Target, a plasmid mobilization protein from Sneathiella (possibly a single domain of it): MSEKYTERLFVKVRPSEKQRIQTRAKLAGMSLSDFLRHTAVTSIIRPRRDYERLIRAVNAVGNNLNQLVKHCNAHSYDPFSRPIAISAYHIEEMLRRLVSHIEKRG

Starting design, an 81-residue minibinder: SEFKGLLDLIGRSAALLAEVSPKPFVLSVRAPSGSTLTFASSRDEDGRRVFRVSLNGRERIEAREATPELMRRIREVIREV

The predicted pose of the binder on its target:
């Protein structure tokens, strides 16, 4: 069952934004209305609060990975100790979870 | 070896980090052999994220996505360490 277009939305844009939107619609071979509707309806939305929490988690994992590498370099003859190995597996697990979270929203 | 296993974990972690993180980074690991393996994330001229792996200063991998193919290529480079 196909709904008809019966509602309108209004938005103010800067002149440069209008030109850019019009150019992108033309490149896509779409009317301005079709382009705006398509991109807005199909875009992935991340709530701002969740996004900030995700960024903090990513930064923390990045810092841990930097520290892991620093410790490996400091122990150049035997960098693979049990604490280092445990840290590496935890870092990979956290990153796999973060990537999965992003891919669900992508 | 155990060290190459750790490099594999670091490399996979770096590739995943590049996928999720907007921040550029450089991770350099010095092997007992004297080789240096570098994992880096940066932006190209178009602002797109690029992940690079270099061995002893020579770029071996340039990738835009953390795919299973990238993981295989990282392991191949690690075997040369």
């Amino acid at each position: 069952m196909s709904e008809k277009y019966t509602e309108r939305l209004f938005v103010k844009v800067r002149p440069s934004e209008k030109q850019r939107i019009q150019t992108r619609a033309k490149l896509a071979g779409m009317s301005l209305s079709d382009f705006l509707r398509h991109t807005a309806v199909t875009s992935i939305i991340r709530p701002r609060r969740d996004y900030e929490r995700l960024i903090r988690a990513v930064n923390a994992v990045g810092n841990n990975l930097n520290q892991l590498v620093k410790h490996c370099n400091a122990h150049s003859y035997d960098p693979f100790s049990r604490p280092i190995a445990i840290s590496a597996y935890h870092i990979e697990e956290m990153l796999r979870r973060l990537v999965s979270h992003i891919e669900k929203r992508g | 070896s155990e060290f190459k296993g750790l490099l594999d974990l670091i490399g996979r972690s770096a590739a995943l980090l590049a996928e999720v993180s907007p921040k550029p980074f450089v991770l350099s690991v010095r092997a007992p052999s004297g080789s240096t393996l570098t994992f880096a994330s940066s932006r190209d001229e178009d602002g797109r994220r690029v992940f690079r792996v270099s061995l002893n200063g020579r770029e071996r991998i340039e990738a835009r996505e953390a795919t299973p193919e990238l993981m295989r290529r990282i392991r191949e480079v690690i075997r040369e360490v």

The site is mostly helical, with hydrophobic target residues such as L65, V69, L95 and V99 alongside polar N73, E92 and R96. The binder meets it with its first helix and first strand. All structures and binding effects here come from computer models, not measurements. Each mutant is made from, and compared with, the best design so far, called the incumbent.

## Mutant 1

If the binder carried L6M and L27I, would its predicted binding get stronger?

Result: No, it is predicted to weaken. L6, on the first helix, packs against target C72 and F80, and L27, on the first strand, against target L65, N66 and V69. The mutant has no reliable pose, and either change in shape could be responsible.

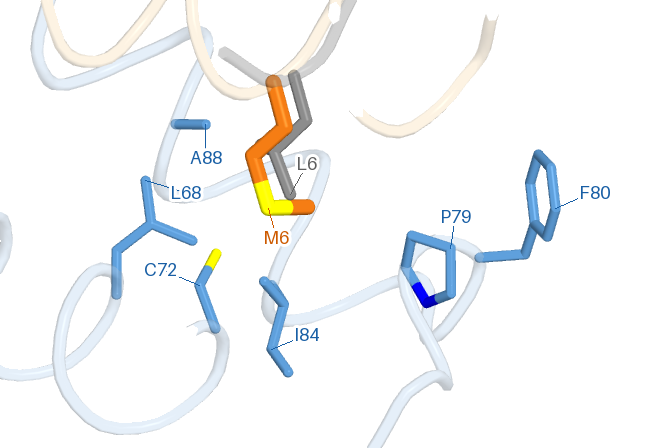
L6M near target C72, F80 and I84, with the old side chain gray, the new one orange and target residues blue. These views use one predicted model apiece and draw its polar contacts as dashes; the discussion ignores those that don't recur across predictions.

## Mutant 2

Is L9A predicted to bind less well than the incumbent?

Result: No; far better binding is predicted. The helix leucine touches target A88 and Y89. Alanine keeps only Y89, while binder R12 gains packing against target E92. Less bulk may let the helix settle more comfortably. L9A is carried forward.

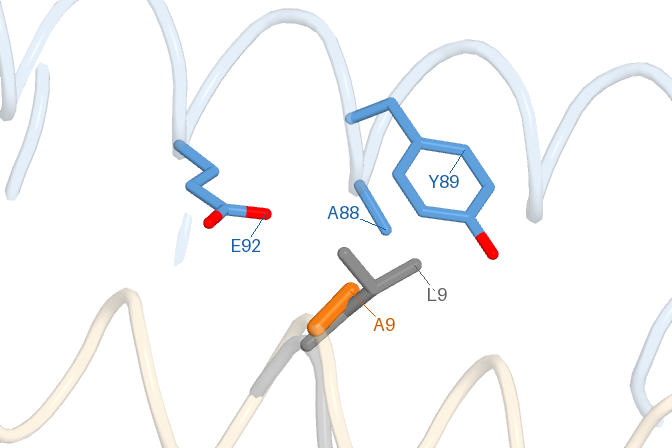
L9A beside target A88, Y89 and E92.

## Mutant 3

How is S13K predicted to rate: better binder, worse binder or equivalent?

Result: A far worse binder, as modelled. S13, in mid-helix, rests on target L65 and hydrogen-bonds to the backbone of target E92. Lysine yields no dependable pose, probably being too long for this spot.

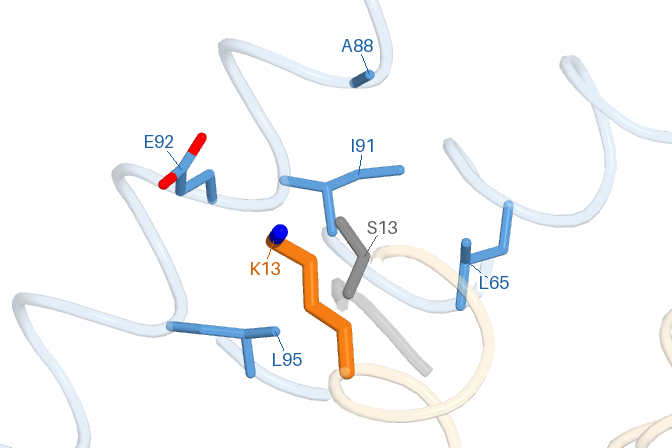
S13K among target L65, E92 and L95.

## Mutant 4

With R12A, would modelled binding strengthen?

Result: No, it is predicted to weaken greatly. Helix residue R12 packs against target E92 and forms a salt bridge with it. Alanine can supply neither the reach nor the charge, and its placement is uncertain. The pairing seems to outweigh any repulsion from nearby target R96.

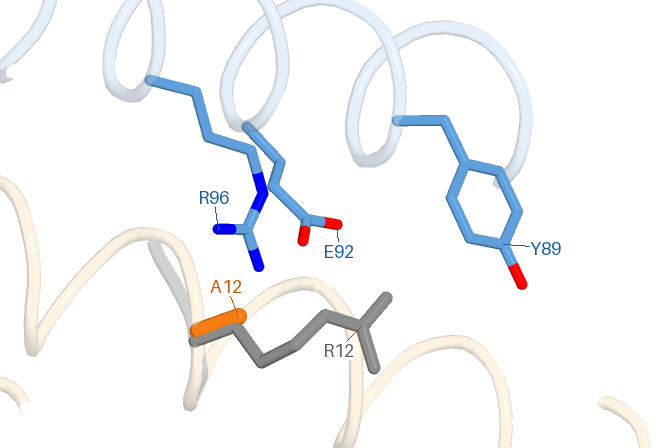
R12A laid onto the earlier pose, near target E92 and R96.

## Mutant 5

Is L27A expected to bind less well than the incumbent?

Result: Yes, much weaker binding is expected. Leucine covers target L65, N66 and V69, whereas alanine only grazes V69. Binder I10 gains contact with target L68, apparently too little to make up for the lost hydrophobic packing.

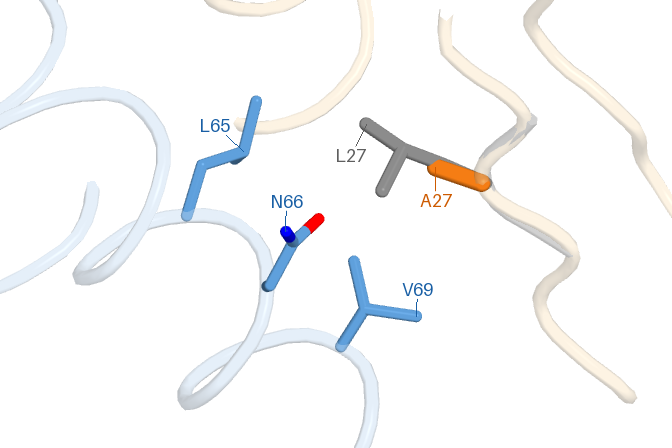
L27A opposite target L65, N66 and V69.

## Mutant 6

Is A14V predicted to be better, worse or equivalent?

Result: Far worse. The helix alanine just brushes target L65. Valine packs against target V61, but the pose shifts. Binder I10 trades target V69 for L68, and binder L16 and E19 lose target R96 and V99, respectively. The extra bulk seems to push the helix out of position.

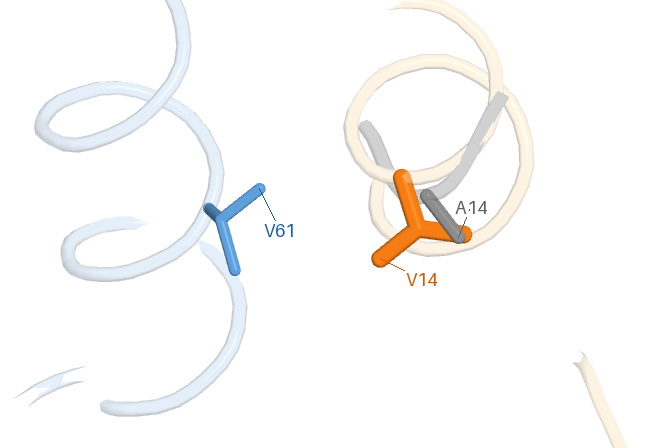
A14V near target V61, with the old binder laid onto the new pose.

## Mutant 7

If the binder carried S13M, would its computed binding improve?

Result: No, it would fall sharply, leaving no trustworthy pose. Methionine might seem suited to target L65, but it cannot reproduce serine's hydrogen bond to the target backbone. Since it is uncharged, lysine's charge is unlikely to be the whole problem here.

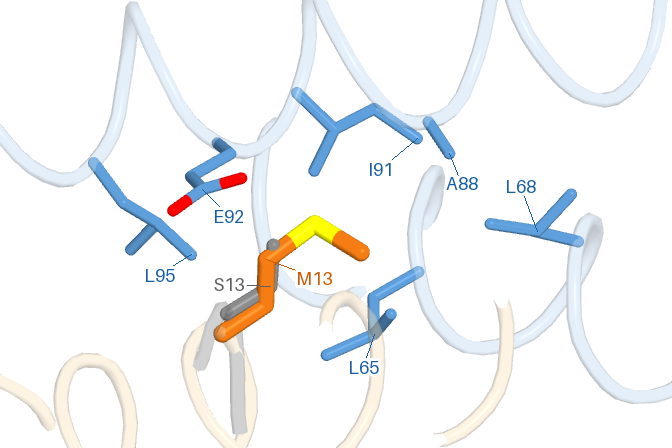
S13M among target L65, I91, E92 and L95.

## Mutant 8

Is weaker binding predicted for L6K with A14S?

Result: Yes, far weaker binding is predicted, and the pose is unresolved. L6 now packs against target C72 and I84, and A14 lightly touches target L65. Both replacements bring polarity to hydrophobic neighbors, but their effects cannot be separated.

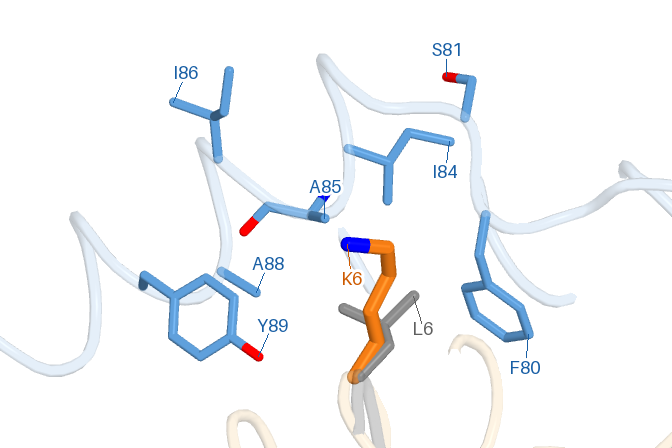
L6K laid onto the earlier pose, near target F80, I84 and A85.

## Mutant 9

Where does the prediction put R30Q: better, worse or equivalent?

Result: About equivalent. This strand residue hydrogen-bonds to target N73 through its backbone, which likely explains why the side chain can change. Glutamine keeps the bond and adds packing on N73 without clear benefit. The incumbent stays.

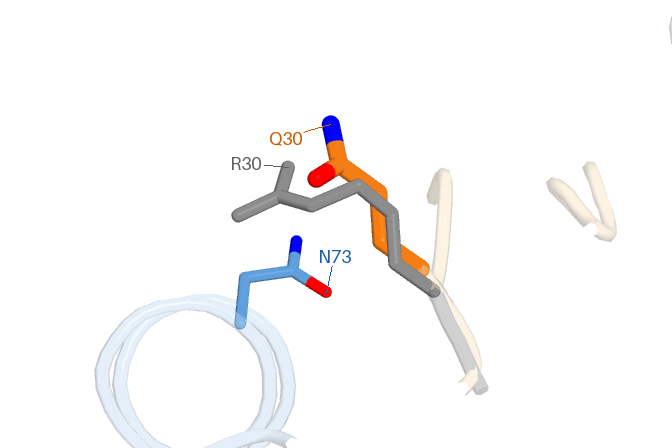
R30Q beside target N73.

## Mutant 10

Would L6I with L70N strengthen predicted binding?

Result: Yes, it would. Position 6 exchanges target C72 for P79 and A85 while keeping I84. Binder I10 gains target L65 and L68, although binder E19 and L27 lose target V99 and V69, respectively. Binder position 70, on the second helix, has no lasting target contact as either residue. Isoleucine's fit is a plausible cause, but it is not tested alone. Both replacements are carried forward.

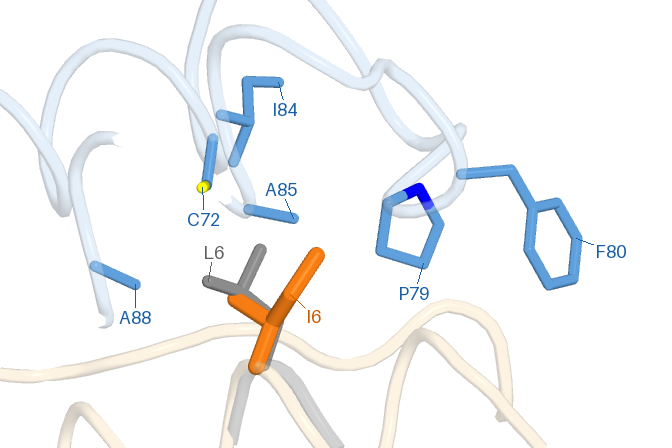
L6I near target C72, P79, I84 and A85.

## Mutant 11

Is L16V with R30L expected to bind less well than the incumbent?

Result: Yes, far less well, and no convincing pose emerges. Helix residue L16 packs against target L95, R96 and V99, which the shorter valine may not reach. R30L could also contribute, though R30's bond to target N73 uses only its backbone.

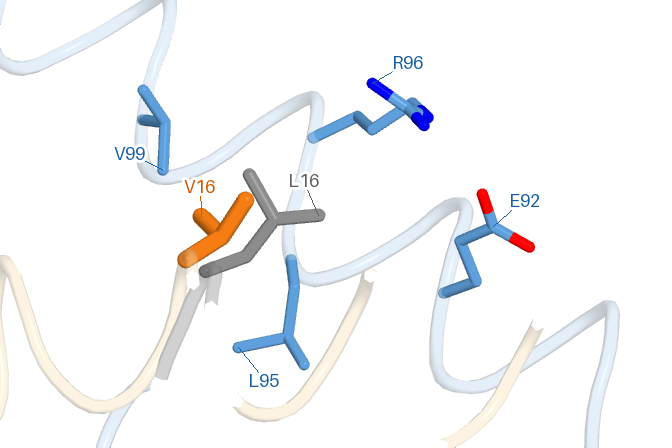
L16V laid onto the earlier pose, near target L95, R96 and V99.

## Mutant 12

Does S21V with K23M model as better, worse or equivalent?

Result: Far worse, with no reliable placement. In the loop after the first helix, S21 skims target V58 and K23 skims target N59. Such faint contacts do not explain the loss; the hydrophobic replacements may disturb the loop itself.

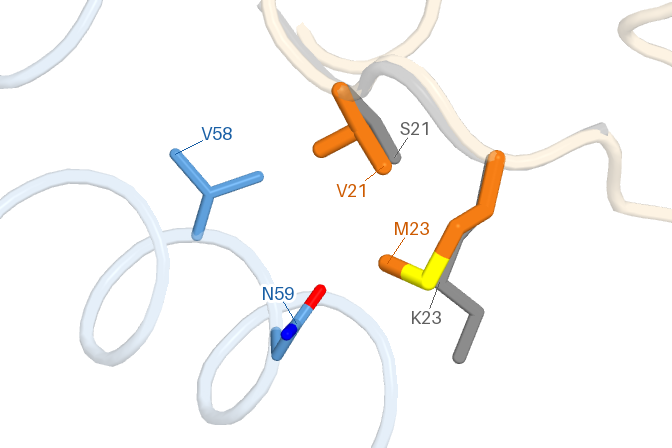
S21V and K23M laid onto the earlier pose, near target V58 and N59.

## Mutant 13

If the binder carried V20I and I78V, would modelled binding get stronger?

Result: Yes, it is predicted to get stronger. At the end of the first helix, V20 touches target V58, V99 and I102, and the longer isoleucine also reaches target L98. Binder position 78, on the second helix, makes no consistent target contact before or after. Fuller hydrophobic packing is a reasonable explanation, though neither replacement is isolated. Both are carried forward.

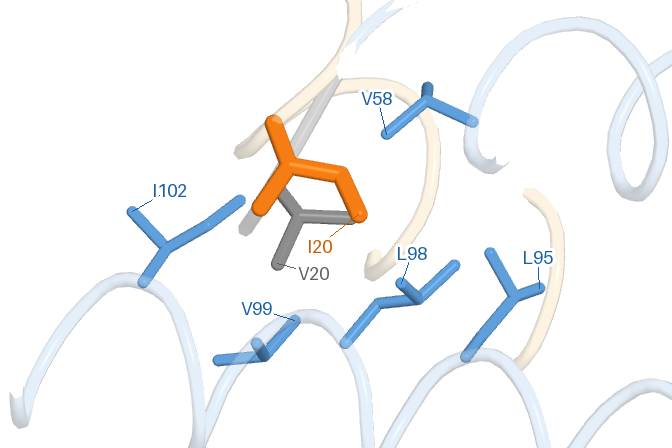
V20I among target V58, L98, V99 and I102.

## Mutant 14

Would E2M with L37V be predicted to bind less well?

Result: No, comparable binding is predicted. At the start of the helix, E2 grazes target F80, while methionine packs against target S81. Binder position 37, on the second strand, makes no regular target contact either way, and binder P22 loses target I55. These peripheral changes seem to matter little, or to cancel. Neither is kept.

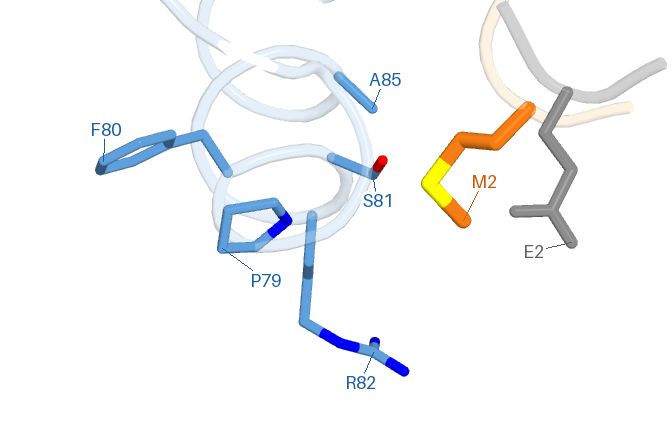
E2M near target F80 and S81.

## Mutant 15

What is the predicted verdict on I6K: better, worse or equivalent?

Result: Worse. Isoleucine packs against target I84 and A85. Lysine touches target F80, A85 and Y89 and hydrogen-bonds to the F80 backbone, and binder F3 gains target P79. However, the I84 contact disappears, and binder I10 and P22 lose target V69 and I55, respectively. The new contacts apparently do not repay the lost packing and the cost of a charge among hydrophobic residues.

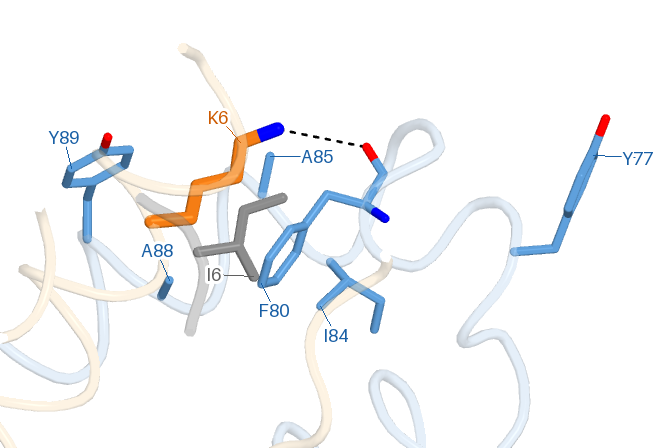
I6K near target F80, I84, A85 and Y89.

## Mutant 16

With S13Y, would computed binding strengthen?

Result: No, it is predicted to weaken greatly, and no pose is dependable. Tyrosine has a hydroxyl, as serine does, but carries it on a large ring. The space between target L65 and the E92 backbone probably cannot accommodate it.

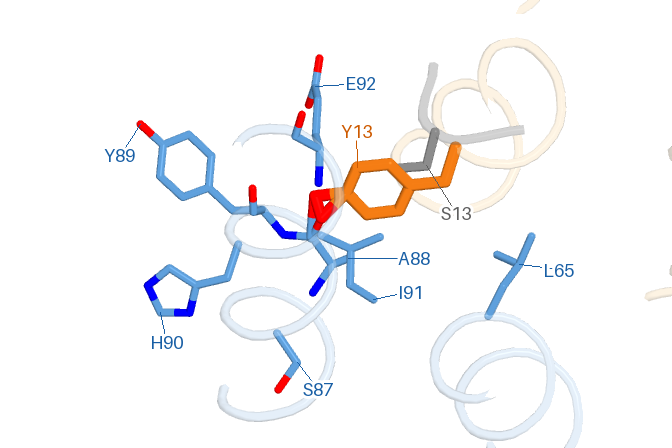
S13Y near target L65, A88 and E92.

## Mutant 17

Would S13Y with R48E be expected to bind less well than the incumbent?

Result: Yes, much weaker binding is expected, again without a settled pose. Binder R48, on the third strand, has no stable target contact. Reversing its charge does not rescue S13Y, which is enough by itself to produce a large predicted loss.

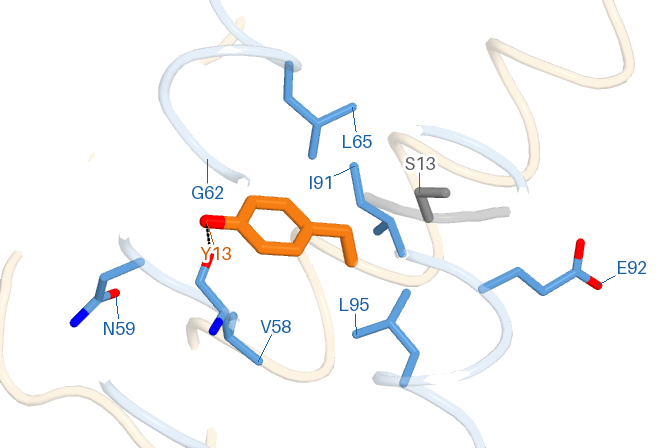
S13Y near target G62, L65, E92 and L95.

## Mutant 18

Is L7N with L16V predicted to be better, worse or equivalent?

Result: Far worse, with the placement uncertain. Helix residue L7 only brushes target Y77, whereas L16 lies against target L95, R96 and V99. Both mutants containing L16V fare badly, which casts suspicion on it, although it is never tested alone.

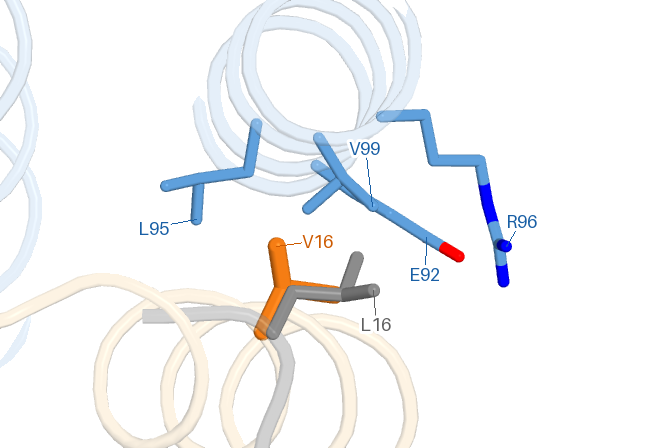
L16V laid onto the earlier pose, beside target L95, R96 and V99.

## The final design

The best design overall is mutant 13, which carries L6I, L9A, V20I, L70N and I78V. It has a confidently modelled interface and is predicted to bind far better than the start.

Final sequence: SEFKGILDAIGRSAALLAEISPKPFVLSVRAPSGSTLTFASSRDEDGRRVFRVSLNGRERIEAREATPENMRRIREVVREV

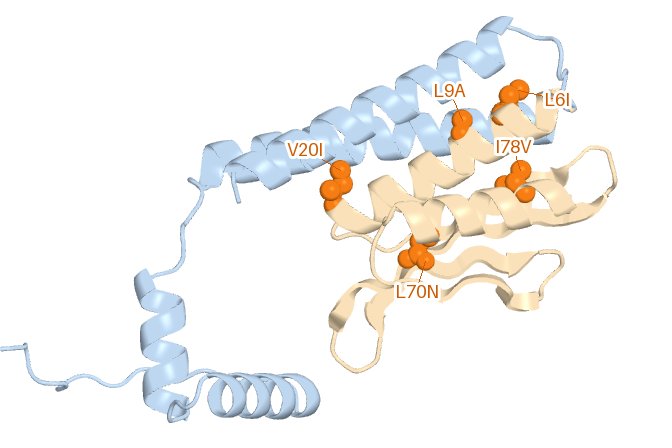
The final complex, with the target pale blue, the binder pale orange and the side chains that differ from the start as orange spheres.

## What this target wants

The predictions favor a helix that combines hydrophobic packing with small residues where space appears tight. Binder I6 lies against target I84 and A85, I10 against L65, L68 and V69, L16 and L17 against L95, and I20 against V58, L98, V99 and I102. The preferences for isoleucine at 6 and 20, and for leucine at 16, rest partly or wholly on paired replacements. Alanine is favored over leucine at 9 and over valine at 14.

Polar contacts count too: the models favor R12 for its salt bridge with target E92, and S13 for its small size and its hydrogen bond to that residue's backbone. On the strand, L27 supplies the bulk to cover target L65, N66 and V69, while positions 28 and 30 hydrogen-bond to target N73 through their backbones, with arginine or glutamine serving at 30.

The predictions argue against large side chains at 13, added bulk at 14, alanine at 12 or 27, and lysine at 6. More tentatively, they discourage valine at 16 and making loop positions 21 and 23 hydrophobic together.